# Nanobody design against a YdhG-like domain-containing protein

The target was a YdhG-like domain-containing protein from Anaerolineae.

Target sequence: MTDYAVSENEQVQQFLDDLMATDIDKYEIVQQARHIMLACHPQADETIKYGGILFALDEDFGGLFVSKHHVKFDFTQGYKLDDPENLLEGSGEFRRHLKFKSEADVTEKQLRFFIEQAES

Starting nanobody, numbered sequentially along its chain: QVQLVETGGGLVQAGGSLRLSCAASGNFSSLGVMGWFRQAPGKQRELVAAIDLFGDRLYADSVKGRFTISRDNTKGSVYLQMNSLKPEDTAVYYCAAADDFDLDYDYEYWGRGTQVTVSS

Co-folded model of the target and the binder:
């Protein structure tokens, strides 16, 4: 079932449509993660940048990026996020991410918990 | 295909400085991360510094405060400014890159390396 919201950004919707046509498994992961982001922050602005979907609230919050091996939700200032179970990955100064290889990973790595920490 | 070419290696006295440059050619617009590795004789190759498309950086502890990485995304170039060089910095320095944004991820593209020799 594809009950996912249509993006108001035409380039985002084209990216999603193209992904659905070329890699259905990663499409489902992206749409599940995107669904959580938009459910938590319905006012989030979606754009395409650096080959992925970038989300902004007042500032850039993070984004969804697709690679050969996984889907990644990246947090622009992930170093500030409360991470009591040490689920976030990344060794850079600011950015942290979660890697998803399946739809189950979106829930198991607690994406909603981190998205909810953003201020709108 | 992406090709990486290093320049700037050479012989320098301890306490001196060198600037390494790496130019990508081919389809480099998708490179999410670029970095520098080094390998001394008889040792394993180690990460020296890396930088992603957003400018987030990672340094090996042994070079923090002495080395600075930067990149020019429009040229597909990455640079390593090496100050306060020590004999233990002697190694072949390799430019590396990947499509992913993970600074720790397995790097896909590699240069041929440039020798840096620091004399005491």
């Amino acid at each position: 079932m594809t009950d996912y919201a249509v993006s108001e950004n035409e380039q985002v919707q084209q990216f999603l449509d193209d992904l659905m046509a070329t890699d259905i498994d990663k499409y489902e992961i992206v749409q599940q993660a995107r669904h959580i982001m938009l459910a938590c922050h319905p006012q989030a602005d979606e754009t395409i940048k650096y080959g992925g979907i970038l989300f902004a609230l007042d500032e850039d919050f993070g984004g969804l990026f697709v690679s050969k091996h996984h889907v990644k939700f990246d947090f622009t200032q992930g170093y500030k996020l409360d991470d009591p179970e040490n689920l976030l990955e990344g060794s850079g100064e600011f950015r942290r991410h979660l890697k998803f290889k399946s739809e189950a990973d979106v829930t198991e790595k607690q994406l909603r918990f981190f998205i909810e920490q953003a201020e709108s | 295909q992406v090709q990486l070419v290093e320049t700037g290696g050479g012989l320098v006295q301890a306490g001196g400085s060198l600037r390494l440059s790496c130019a990508a050619s081919g389809n480099f617009s998708s490179l999410g991360v670029m970095g520098w590795f080094r390998q001394a004789p008889g040792k394993q190759r180690e990460l020296v510094a890396a930088i992603d498309l957003f400018g987030d950086r990672l340094y090996a502890d042994s070079v923090k405060g002495r080395f600075t990485i930067s990149r020019d995304n429009t040229k597909g170039s990455v640079y390593l400014q090496m100050n306060s060089l020590k004999p233990e910095d002697t190694a072949v320095y390799y430019c590396a890159a990947a499509d992913d944004f993970d600074l720790d991820y397995d790097y896909e593209y590699w240069g041929r390396g440039t020798q840096v020799t620091v004399s005491s």

All structures and binding changes described here were computed, and none was measured.

## Round 1: positions 53 and 105

The binder received valine in place of Leu53 in CDR2 and glutamate in place of Tyr105 in CDR3. Leu53 had rested against target Tyr50, while Tyr105 only grazed target His69 and Lys99. The pair was predicted to make a tighter binder, which became the working design.

Val53 kept the Tyr50 contact, and Glu105 lay near the like-charged target Glu89. Binder Asp102 left Glu89, stopped packing against target His97 and gained a salt bridge to target Lys72. That improved charge pairing may have helped, though neither replacement was tested alone.

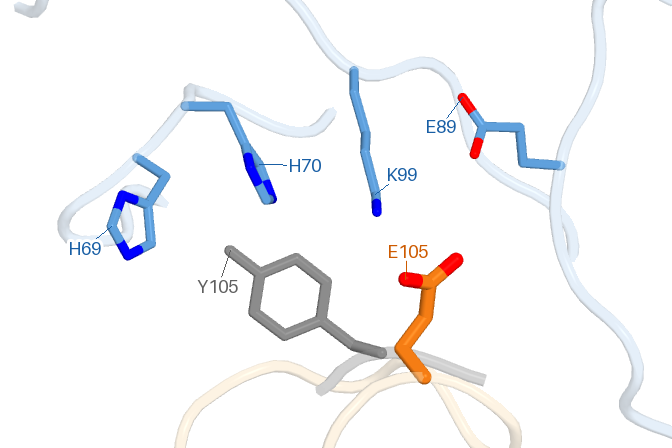
Glutamate (orange) in place of Tyr105 (gray), with target His69, His70, Glu89 and Lys99 (blue). Throughout, dashed lines are the polar contacts of just the one model drawn; a bond that most other predictions lack is treated as absent in the text.

## Round 2: positions 54, 56 and 103

Tryptophan went in place of Phe54, leucine in place of Asp56 and serine in place of Leu103. Phe54 had packed against target Tyr50, Phe65 and Arg95. Asp56 had lain along the target's Gly92–Arg95 loop, hydrogen-bonding to the backbone of Glu93, Phe94 and Arg95, and Leu103 had brushed that loop's Gly92. The variant was predicted to bind far less strongly and was dropped.

No reliable pose emerged. Leucine's side chain cannot form hydrogen bonds, which offered one explanation among three simultaneous changes.

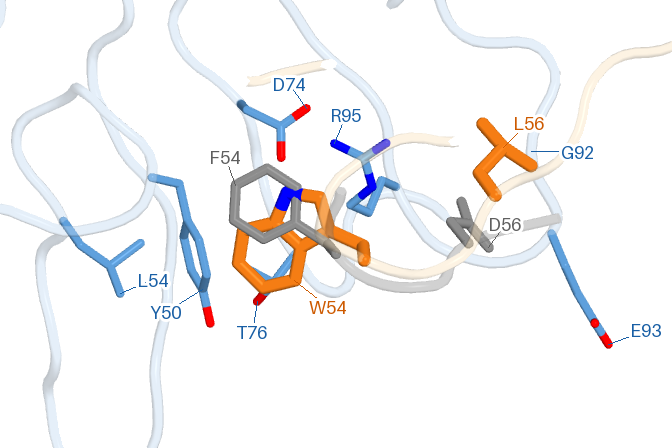
Tryptophan in place of Phe54 and leucine in place of Asp56, with target Tyr50, Gly92, Glu93 and Arg95.

## Round 3: position 56

Lysine was tried in place of Asp56, which gripped the target's loop backbone despite the nearby negative charge of target Glu93. This sequence was predicted to bind much more loosely and was not kept.

The model could not place it with confidence. A positive charge might seem a better neighbor for Glu93, but backbone NH groups need an acceptor. A short carboxylate supplies one and lysine's side chain does not, which probably mattered more.

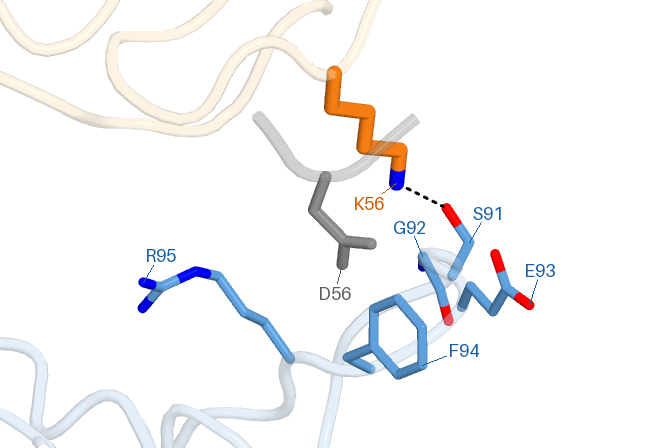
Lysine in place of Asp56, with the target loop from Ser91 to Arg95.

## Round 4: positions 102 and 103

Arginine went in place of both Asp102 and Leu103 in CDR3. Asp102 had formed salt bridges with target Lys72 and Lys99 and a hydrogen bond with target His97; Leu103 had little contact beyond a touch on target Gly92. The modelled association was far weaker than in the working design, which stayed unchanged.

The binding geometry was unresolved. Bringing positive side chains toward the target's lysines plausibly turned attraction into repulsion.

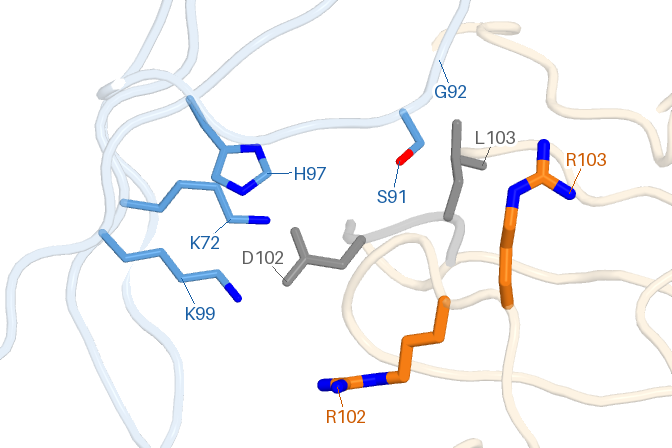
Arginines in place of Asp102 and Leu103, laid onto the earlier design's pose, with target Lys72, Gly92, His97 and Lys99.

## Round 5: positions 54 and 101

The replacements were proline in place of Phe54 and asparagine in place of Phe101. Both rings had leaned on target Phe65, with Phe54 also against target Tyr50 and Arg95, and Phe101 against target Lys72. Together they severely impaired predicted binding and were discarded.

Pro54 retained Tyr50 and Arg95, and Asn101 hydrogen-bonded to Lys72, but neither reached Phe65. Binder Asp102 also lost its Lys72 salt bridge. New hydrogen bonds, including one from binder Asp104 to the backbone of target Ser91, apparently could not repay the lost aromatic packing.

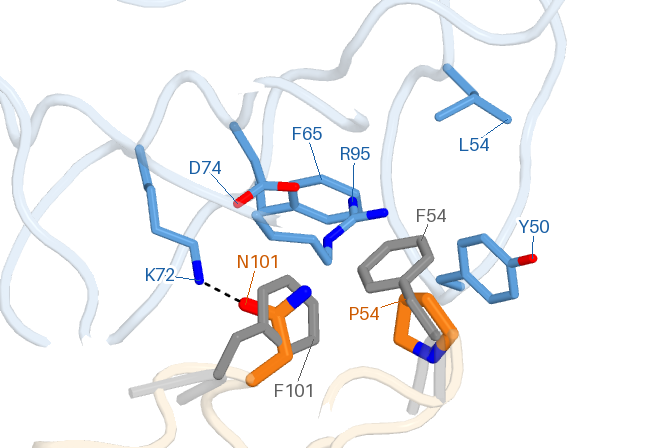
Proline in place of Phe54 and asparagine in place of Phe101, with target Tyr50, Phe65, Lys72 and Arg95.

## Round 6: position 101

Tryptophan went in place of Phe101, the CDR3 ring lying against target Phe65 and Lys72. It was expected to make a looser binder than the working design, so phenylalanine stayed.

Trp101 preserved both contacts and also reached target Asp74. The contacts did not explain the loss, although the larger ring may have fitted less comfortably.

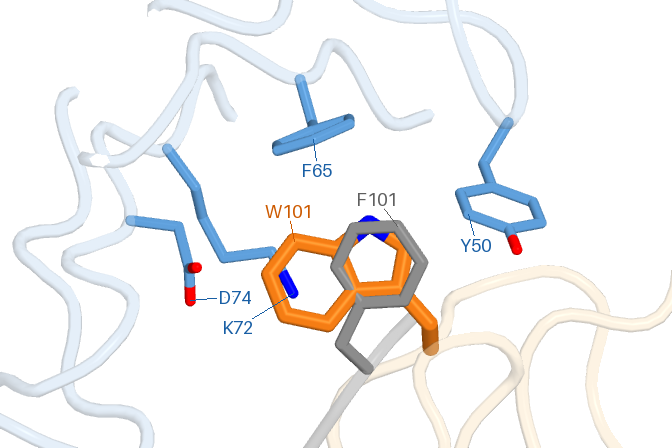
Tryptophan in place of Phe101, with target Tyr50, Phe65, Lys72 and Asp74.

## Round 7: position 103

Phenylalanine was put in place of Leu103, which had scarcely reached target Gly92. The variant was predicted to bind more strongly and became the working design.

Phe103 packed against Gly92. Glycine leaves its backbone exposed, and a flat ring probably covered that surface better than branched leucine. Binder Glu105 also moved clear of target Glu89. The gain came even though binder Asp102 lost its salt bridge to target Lys72 and binder Asp104 its packing on target Ser91.

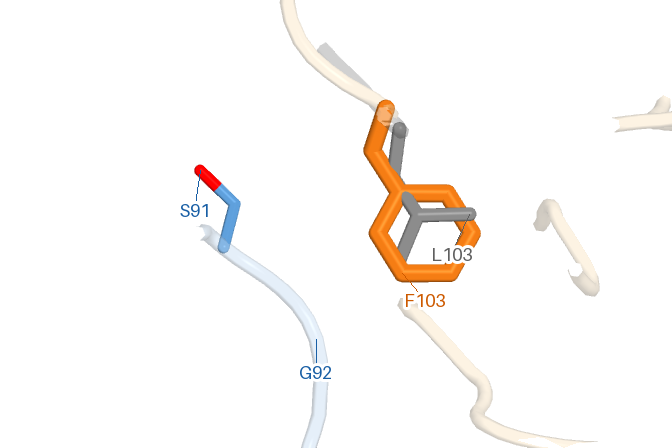
Phenylalanine in place of Leu103, with target Ser91 and Gly92.

## Round 8: positions 33, 56 and 57

This round combined aspartate in place of Val33, glutamate in place of Asp56 and lysine in place of Arg57. Val33, in CDR1, had no lasting target contact. Asp56 held the target's Glu93–Arg95 backbone, and Arg57 shared a backbone-to-backbone hydrogen bond with target Glu93. The sequence bound far more loosely in the model and was set aside.

Asp33 stayed off the target. Glu56 still bonded to the backbone of target Glu93 and Phe94 but no longer to that of Arg95. Lys57 lost steady contact, and binder Leu58 came off target Ser91. Glutamate's extra carbon may have pushed CDR2 out of register, though its effect was not isolated.

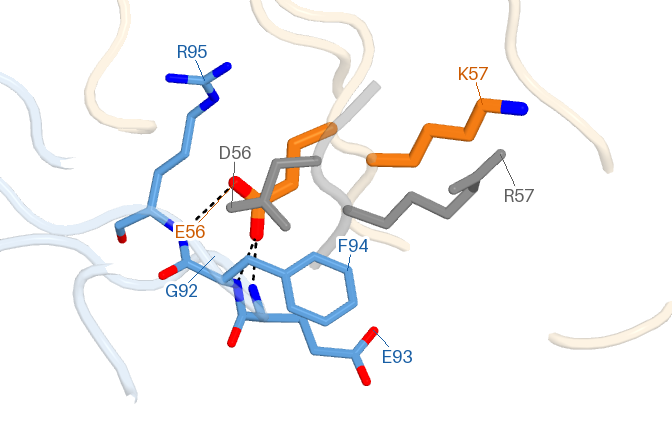
Glutamate in place of Asp56 and lysine in place of Arg57, with target Gly92 through Arg95.

## Round 9: positions 56, 57 and 102

Asparagine went in place of both Asp56 and Asp102, and glutamine in place of Arg57. Asp56 and Arg57 had bonded to the target's loop backbone, while Asp102 paired with target Lys99. Predicted binding was much weaker than in the working design, and none was kept.

No trustworthy complex was obtained. Asparagine has aspartate's size without its charge, so shape alone may have been insufficient at one or both sites.

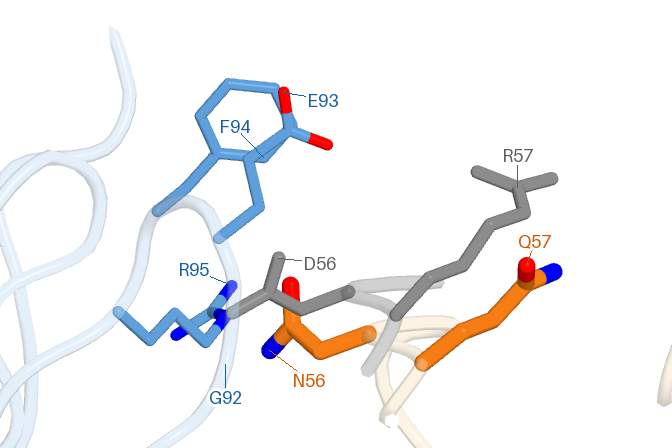
Asparagine in place of Asp56 and glutamine in place of Arg57, with target Gly92 through Arg95.

## Round 10: positions 53 and 101

The binder took isoleucine in place of Val53 and aspartate in place of Phe101. Val53 had touched target Tyr50, and Phe101 by now packed against target Phe65, Lys72 and Asp74. The combination impaired computed binding and was not adopted.

Ile53 still met Tyr50. Asp101 formed a salt bridge with Lys72, but binder Asp100 lost its own bridge to that lysine. Although binder Asp102 gained a hydrogen bond to target His97, the variant seemed mainly to have surrendered ring packing just to relocate a salt bridge.

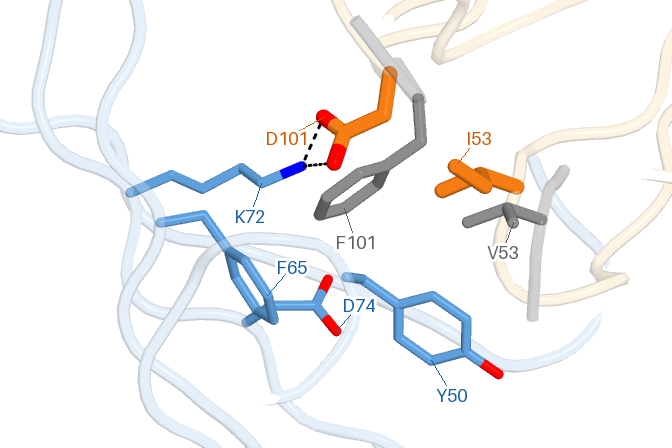
Aspartate in place of Phe101 and isoleucine in place of Val53, with target Tyr50, Phe65, Lys72 and Asp74.

## Round 11: position 102

Methionine was tried in place of Asp102, the salt-bridge partner of target Lys99. It was predicted to make a far looser binder, so aspartate remained.

Met102 packed against target His70, His97 and Lys99 but could not pair with a charge. This lone replacement suggested that the site valued a carboxylate above nonpolar contact, consistent with the earlier arginine and asparagine variants.

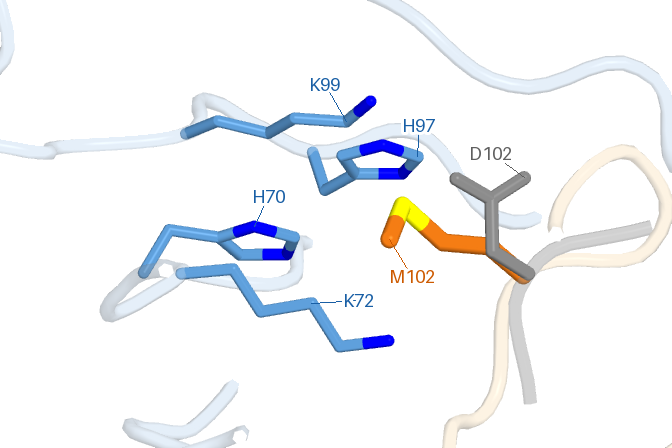
Methionine in place of Asp102, with target His70, Lys72, His97 and Lys99.

## Round 12: positions 100, 101 and 103

CDR3 received glycine in place of Asp100, aspartate in place of Phe101 and tryptophan in place of Phe103. Asp100 had paired with target Lys72, Phe101 had covered target Phe65, Lys72 and Asp74, and Phe103 had lain on target Gly92. The variant was expected to bind much less strongly and went no further.

Gly100 only skimmed target Tyr50, while Trp103 kept Gly92. Asp101 touched Phe65 and formed salt bridges with target Lys72 and Arg95, and binder Asp52 also paired with Arg95. However, Asp101 sat near the negative Asp74. That repulsion and the missing ring may have outweighed the new bridges.

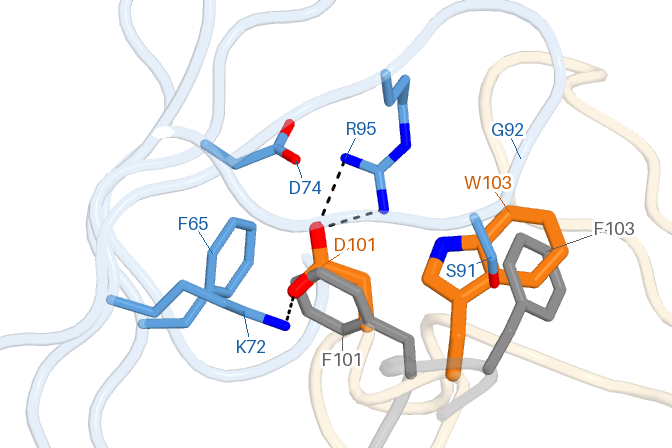
Aspartate in place of Phe101 and tryptophan in place of Phe103, with target Phe65, Lys72, Asp74, Gly92 and Arg95.

## Round 13: positions 54, 100 and 102

Leucine went in place of Phe54, glycine in place of Asp100 and glutamine in place of Asp102. The ring had contacted target Tyr50, Phe65 and Arg95, and the aspartates had paired with target Lys72 and Lys99, respectively. The sequence was modelled as binding far more loosely and was abandoned.

Its position on the target remained uncertain. Losing Asp102 could have sufficed, judging from round 11, but the other replacements may have contributed.

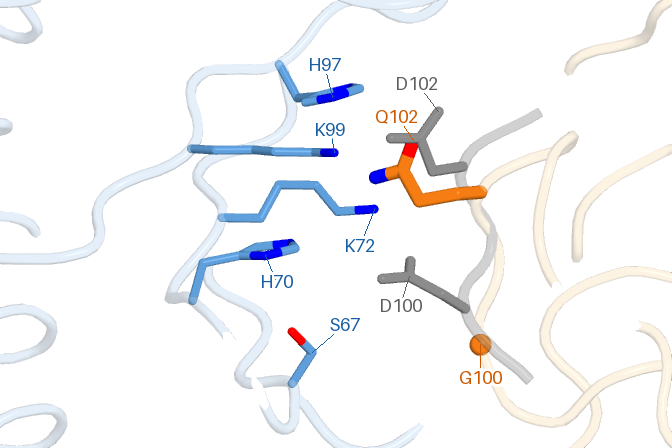
Glutamine in place of Asp102 and glycine in place of Asp100, with target His70, Lys72, His97 and Lys99.

## Round 14: positions 52 and 104

The replacements were valine in place of Asp52, which lightly touched target Arg95, and arginine in place of Asp104, which hydrogen-bonded to target Ser91. The computed interaction was much weaker than in the working design, and both aspartates stayed.

The model settled on no dependable arrangement. Either the lost serine bond or the removal of negative charge facing a partly basic site could have been responsible.

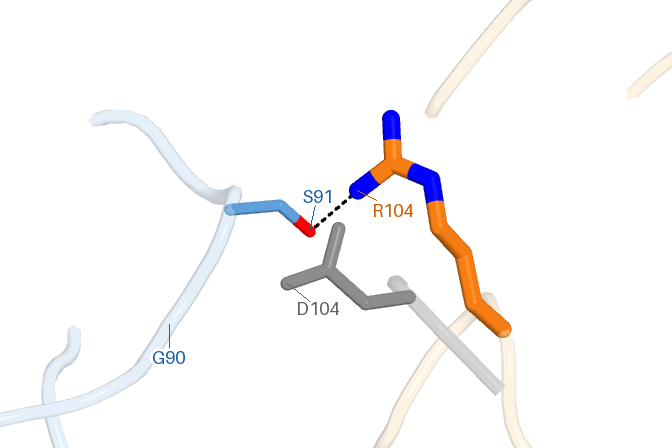
Arginine in place of Asp104, with target Gly90 and Ser91.

## Round 15: position 104

Proline went in place of Asp104, the CDR3 hydrogen-bond partner of target Ser91. It greatly impaired predicted binding and was not retained.

There was no credible pose to inspect. Proline both removes the carboxylate and restricts the backbone, so the cause could have been the missing bond, a distorted CDR3, or both.

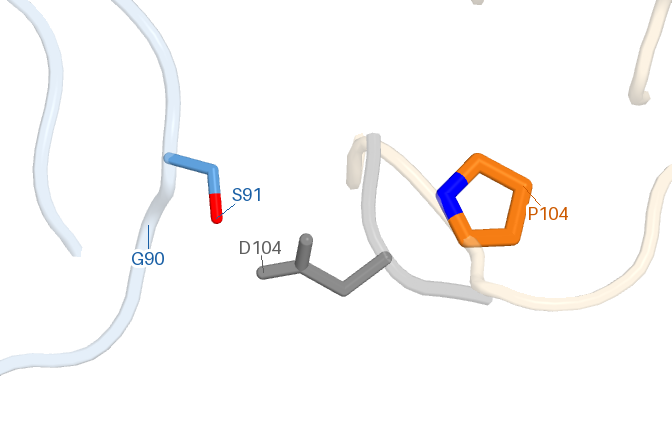
Proline in place of Asp104, laid onto the earlier design's pose, with target Gly90 and Ser91.

## Round 16: positions 54 and 58

CDR2 took leucine in place of Phe54 and isoleucine in place of Leu58. Phe54 had sat among target Tyr50, Phe65 and Arg95, and Leu58 against target Ser91. The pair was predicted to make a much looser binder, leaving the working design unchanged.

Ile58 kept Ser91, but binder Leu54 fell short of Phe65. Binder Asp56 stopped packing against target Glu93, and binder Asp100 lost its salt bridge to target Lys72. The missing ring seemed the likelier cause.

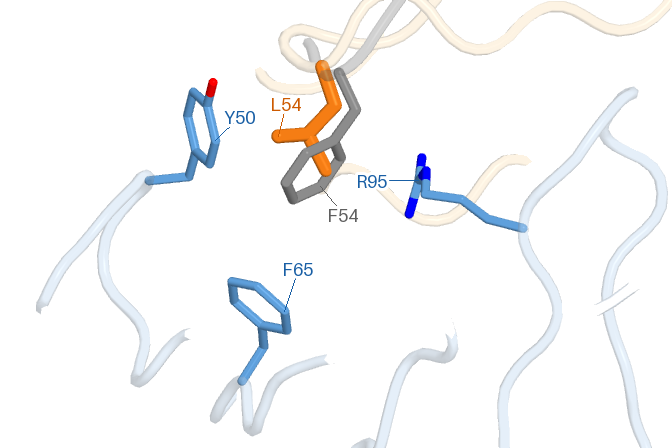
Leucine in place of Phe54, with target Tyr50, Phe65 and Arg95.

## Round 17: positions 53, 54 and 100

Proline went in place of Val53, tyrosine in place of Phe54 and glycine in place of Asp100. Val53 and Phe54 had shared target Tyr50, Phe54 also met target Phe65 and Arg95, and Asp100 paired with target Lys72. The variant was predicted to bind about as strongly as the working design, which was retained.

The pose shifted. Pro53 stayed on Tyr50, which Gly100 just brushed. Tyr54 kept Tyr50 and Arg95, left Phe65 for target Thr76 and Asp60, and hydrogen-bonded to Asp60. Arg95 lost its packing with binder Asp56 but gained binder Asp52 and Phe101 as partners, while binder Arg57 lost its backbone bond to target Glu93. The new contacts apparently balanced the losses, so Asp100 was not indispensable in this pose.

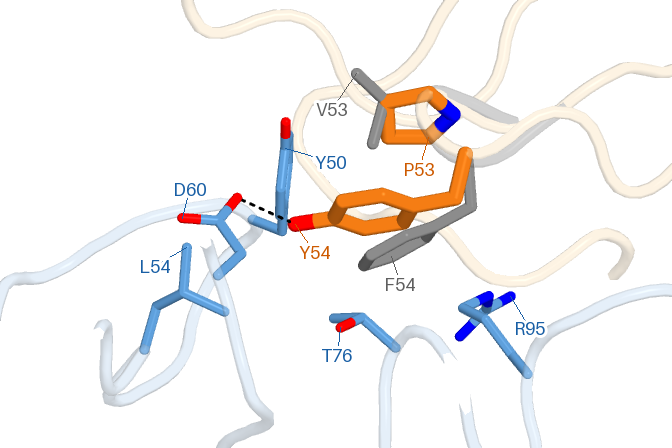
Tyrosine in place of Phe54 and proline in place of Val53, with the old binder laid onto the new pose, beside target Tyr50, Asp60, Thr76 and Arg95.

## Round 18: position 54

Leucine alone was put in place of Phe54, the ring against target Tyr50, Phe65 and Arg95. The sequence was predicted to bind far more loosely and was dropped.

Binder Leu54 again missed Phe65, and binder Phe101 came off target Lys72, although binder Asp52 gained a salt bridge to Arg95. Hydrophobicity alone seemed insufficient. Unlike tyrosine in round 17, leucine offered neither an aromatic face nor new contacts of its own to replace Phe65.

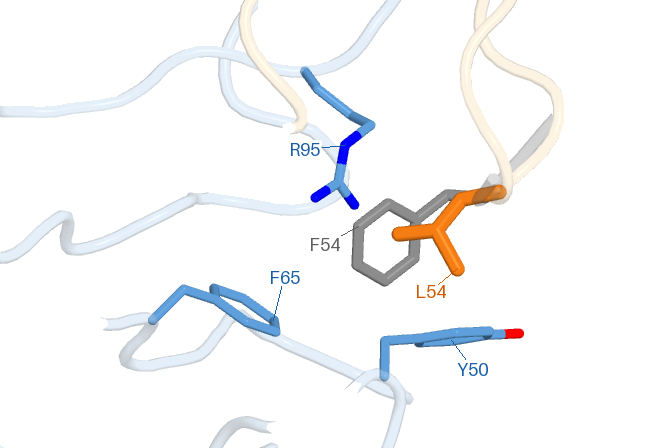
Leucine as the sole replacement for Phe54, with target Tyr50, Phe65 and Arg95.

## Round 19: positions 33, 58 and 106

The binder received alanine in place of Val33, lysine in place of Leu58 and proline in place of Asp106. Of the old residues, only Leu58 had a steady contact, with target Ser91. The modelled association was stronger than in the working design, and all three were carried forward.

Lys58 still packed against Ser91 and added a hydrogen bond to it, while binder Asp102 gained one to target His97. Ala33 and Pro106 made no persistent contact. Lysine's polar tip plausibly suited the serine, but effects of the other two on loop shape could not be excluded.

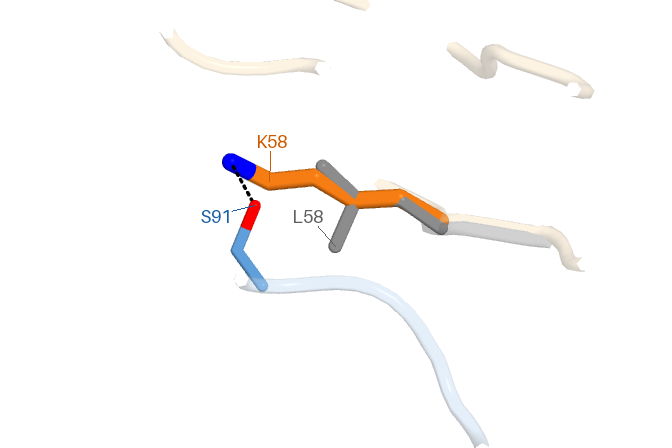
Lysine in place of Leu58, with target Ser91.

## What the predictions favor

The round 19 design was the best overall, with a confidently modelled interface and far stronger predicted binding than the start. It carried Ala33, Val53, Lys58, Phe103, Glu105 and Pro106.

Final sequence: QVQLVETGGGLVQAGGSLRLSCAASGNFSSLGAMGWFRQAPGKQRELVAAIDVFGDRKYADSVKGRFTISRDNTKGSVYLQMNSLKPEDTAVYYCAAADDFDFDEPYEYWGRGTQVTVSS

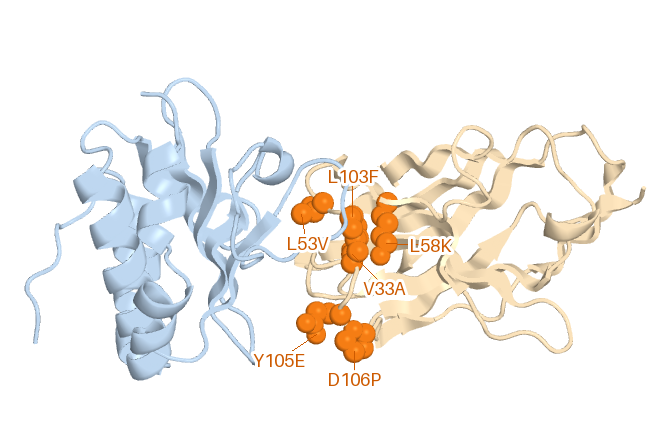
The whole final complex, with the target pale blue, the binder pale orange and side chains that differ from the start as orange spheres.

The predictions favored aromatic rings at binder positions 54 and 101, covering the target patch of Tyr50, Phe65, Lys72, Asp74 and Arg95. Phenylalanine suited both, with tyrosine tolerated at 54 in one shifted combination. Binder Val53 supplied further packing on Tyr50.

Along the target's Ser91–Arg95 loop, they favored a short carboxylate at binder position 56 to bond with the backbone, beside the main-chain bond from binder Arg57. They also favored a flat ring at 103 over target Gly92 and hydrogen-bonding side chains at 58 and 104 for target Ser91, although Lys58 was never tested alone.

The target's lysines were best met by acids. In the final model, binder Asp102 and Glu105 paired with target Lys99, and the less essential binder Asp100 with target Lys72.

The predictions argued against replacing binder Asp56, Asp102 or Asp104, against leucine at 54, and against tryptophan or small polar residues at 101. Extra salt bridges did not rescue variants that gave up a central ring, and the like-charged neighbors of Asp56 and Asp102 were no reason to remove either acid.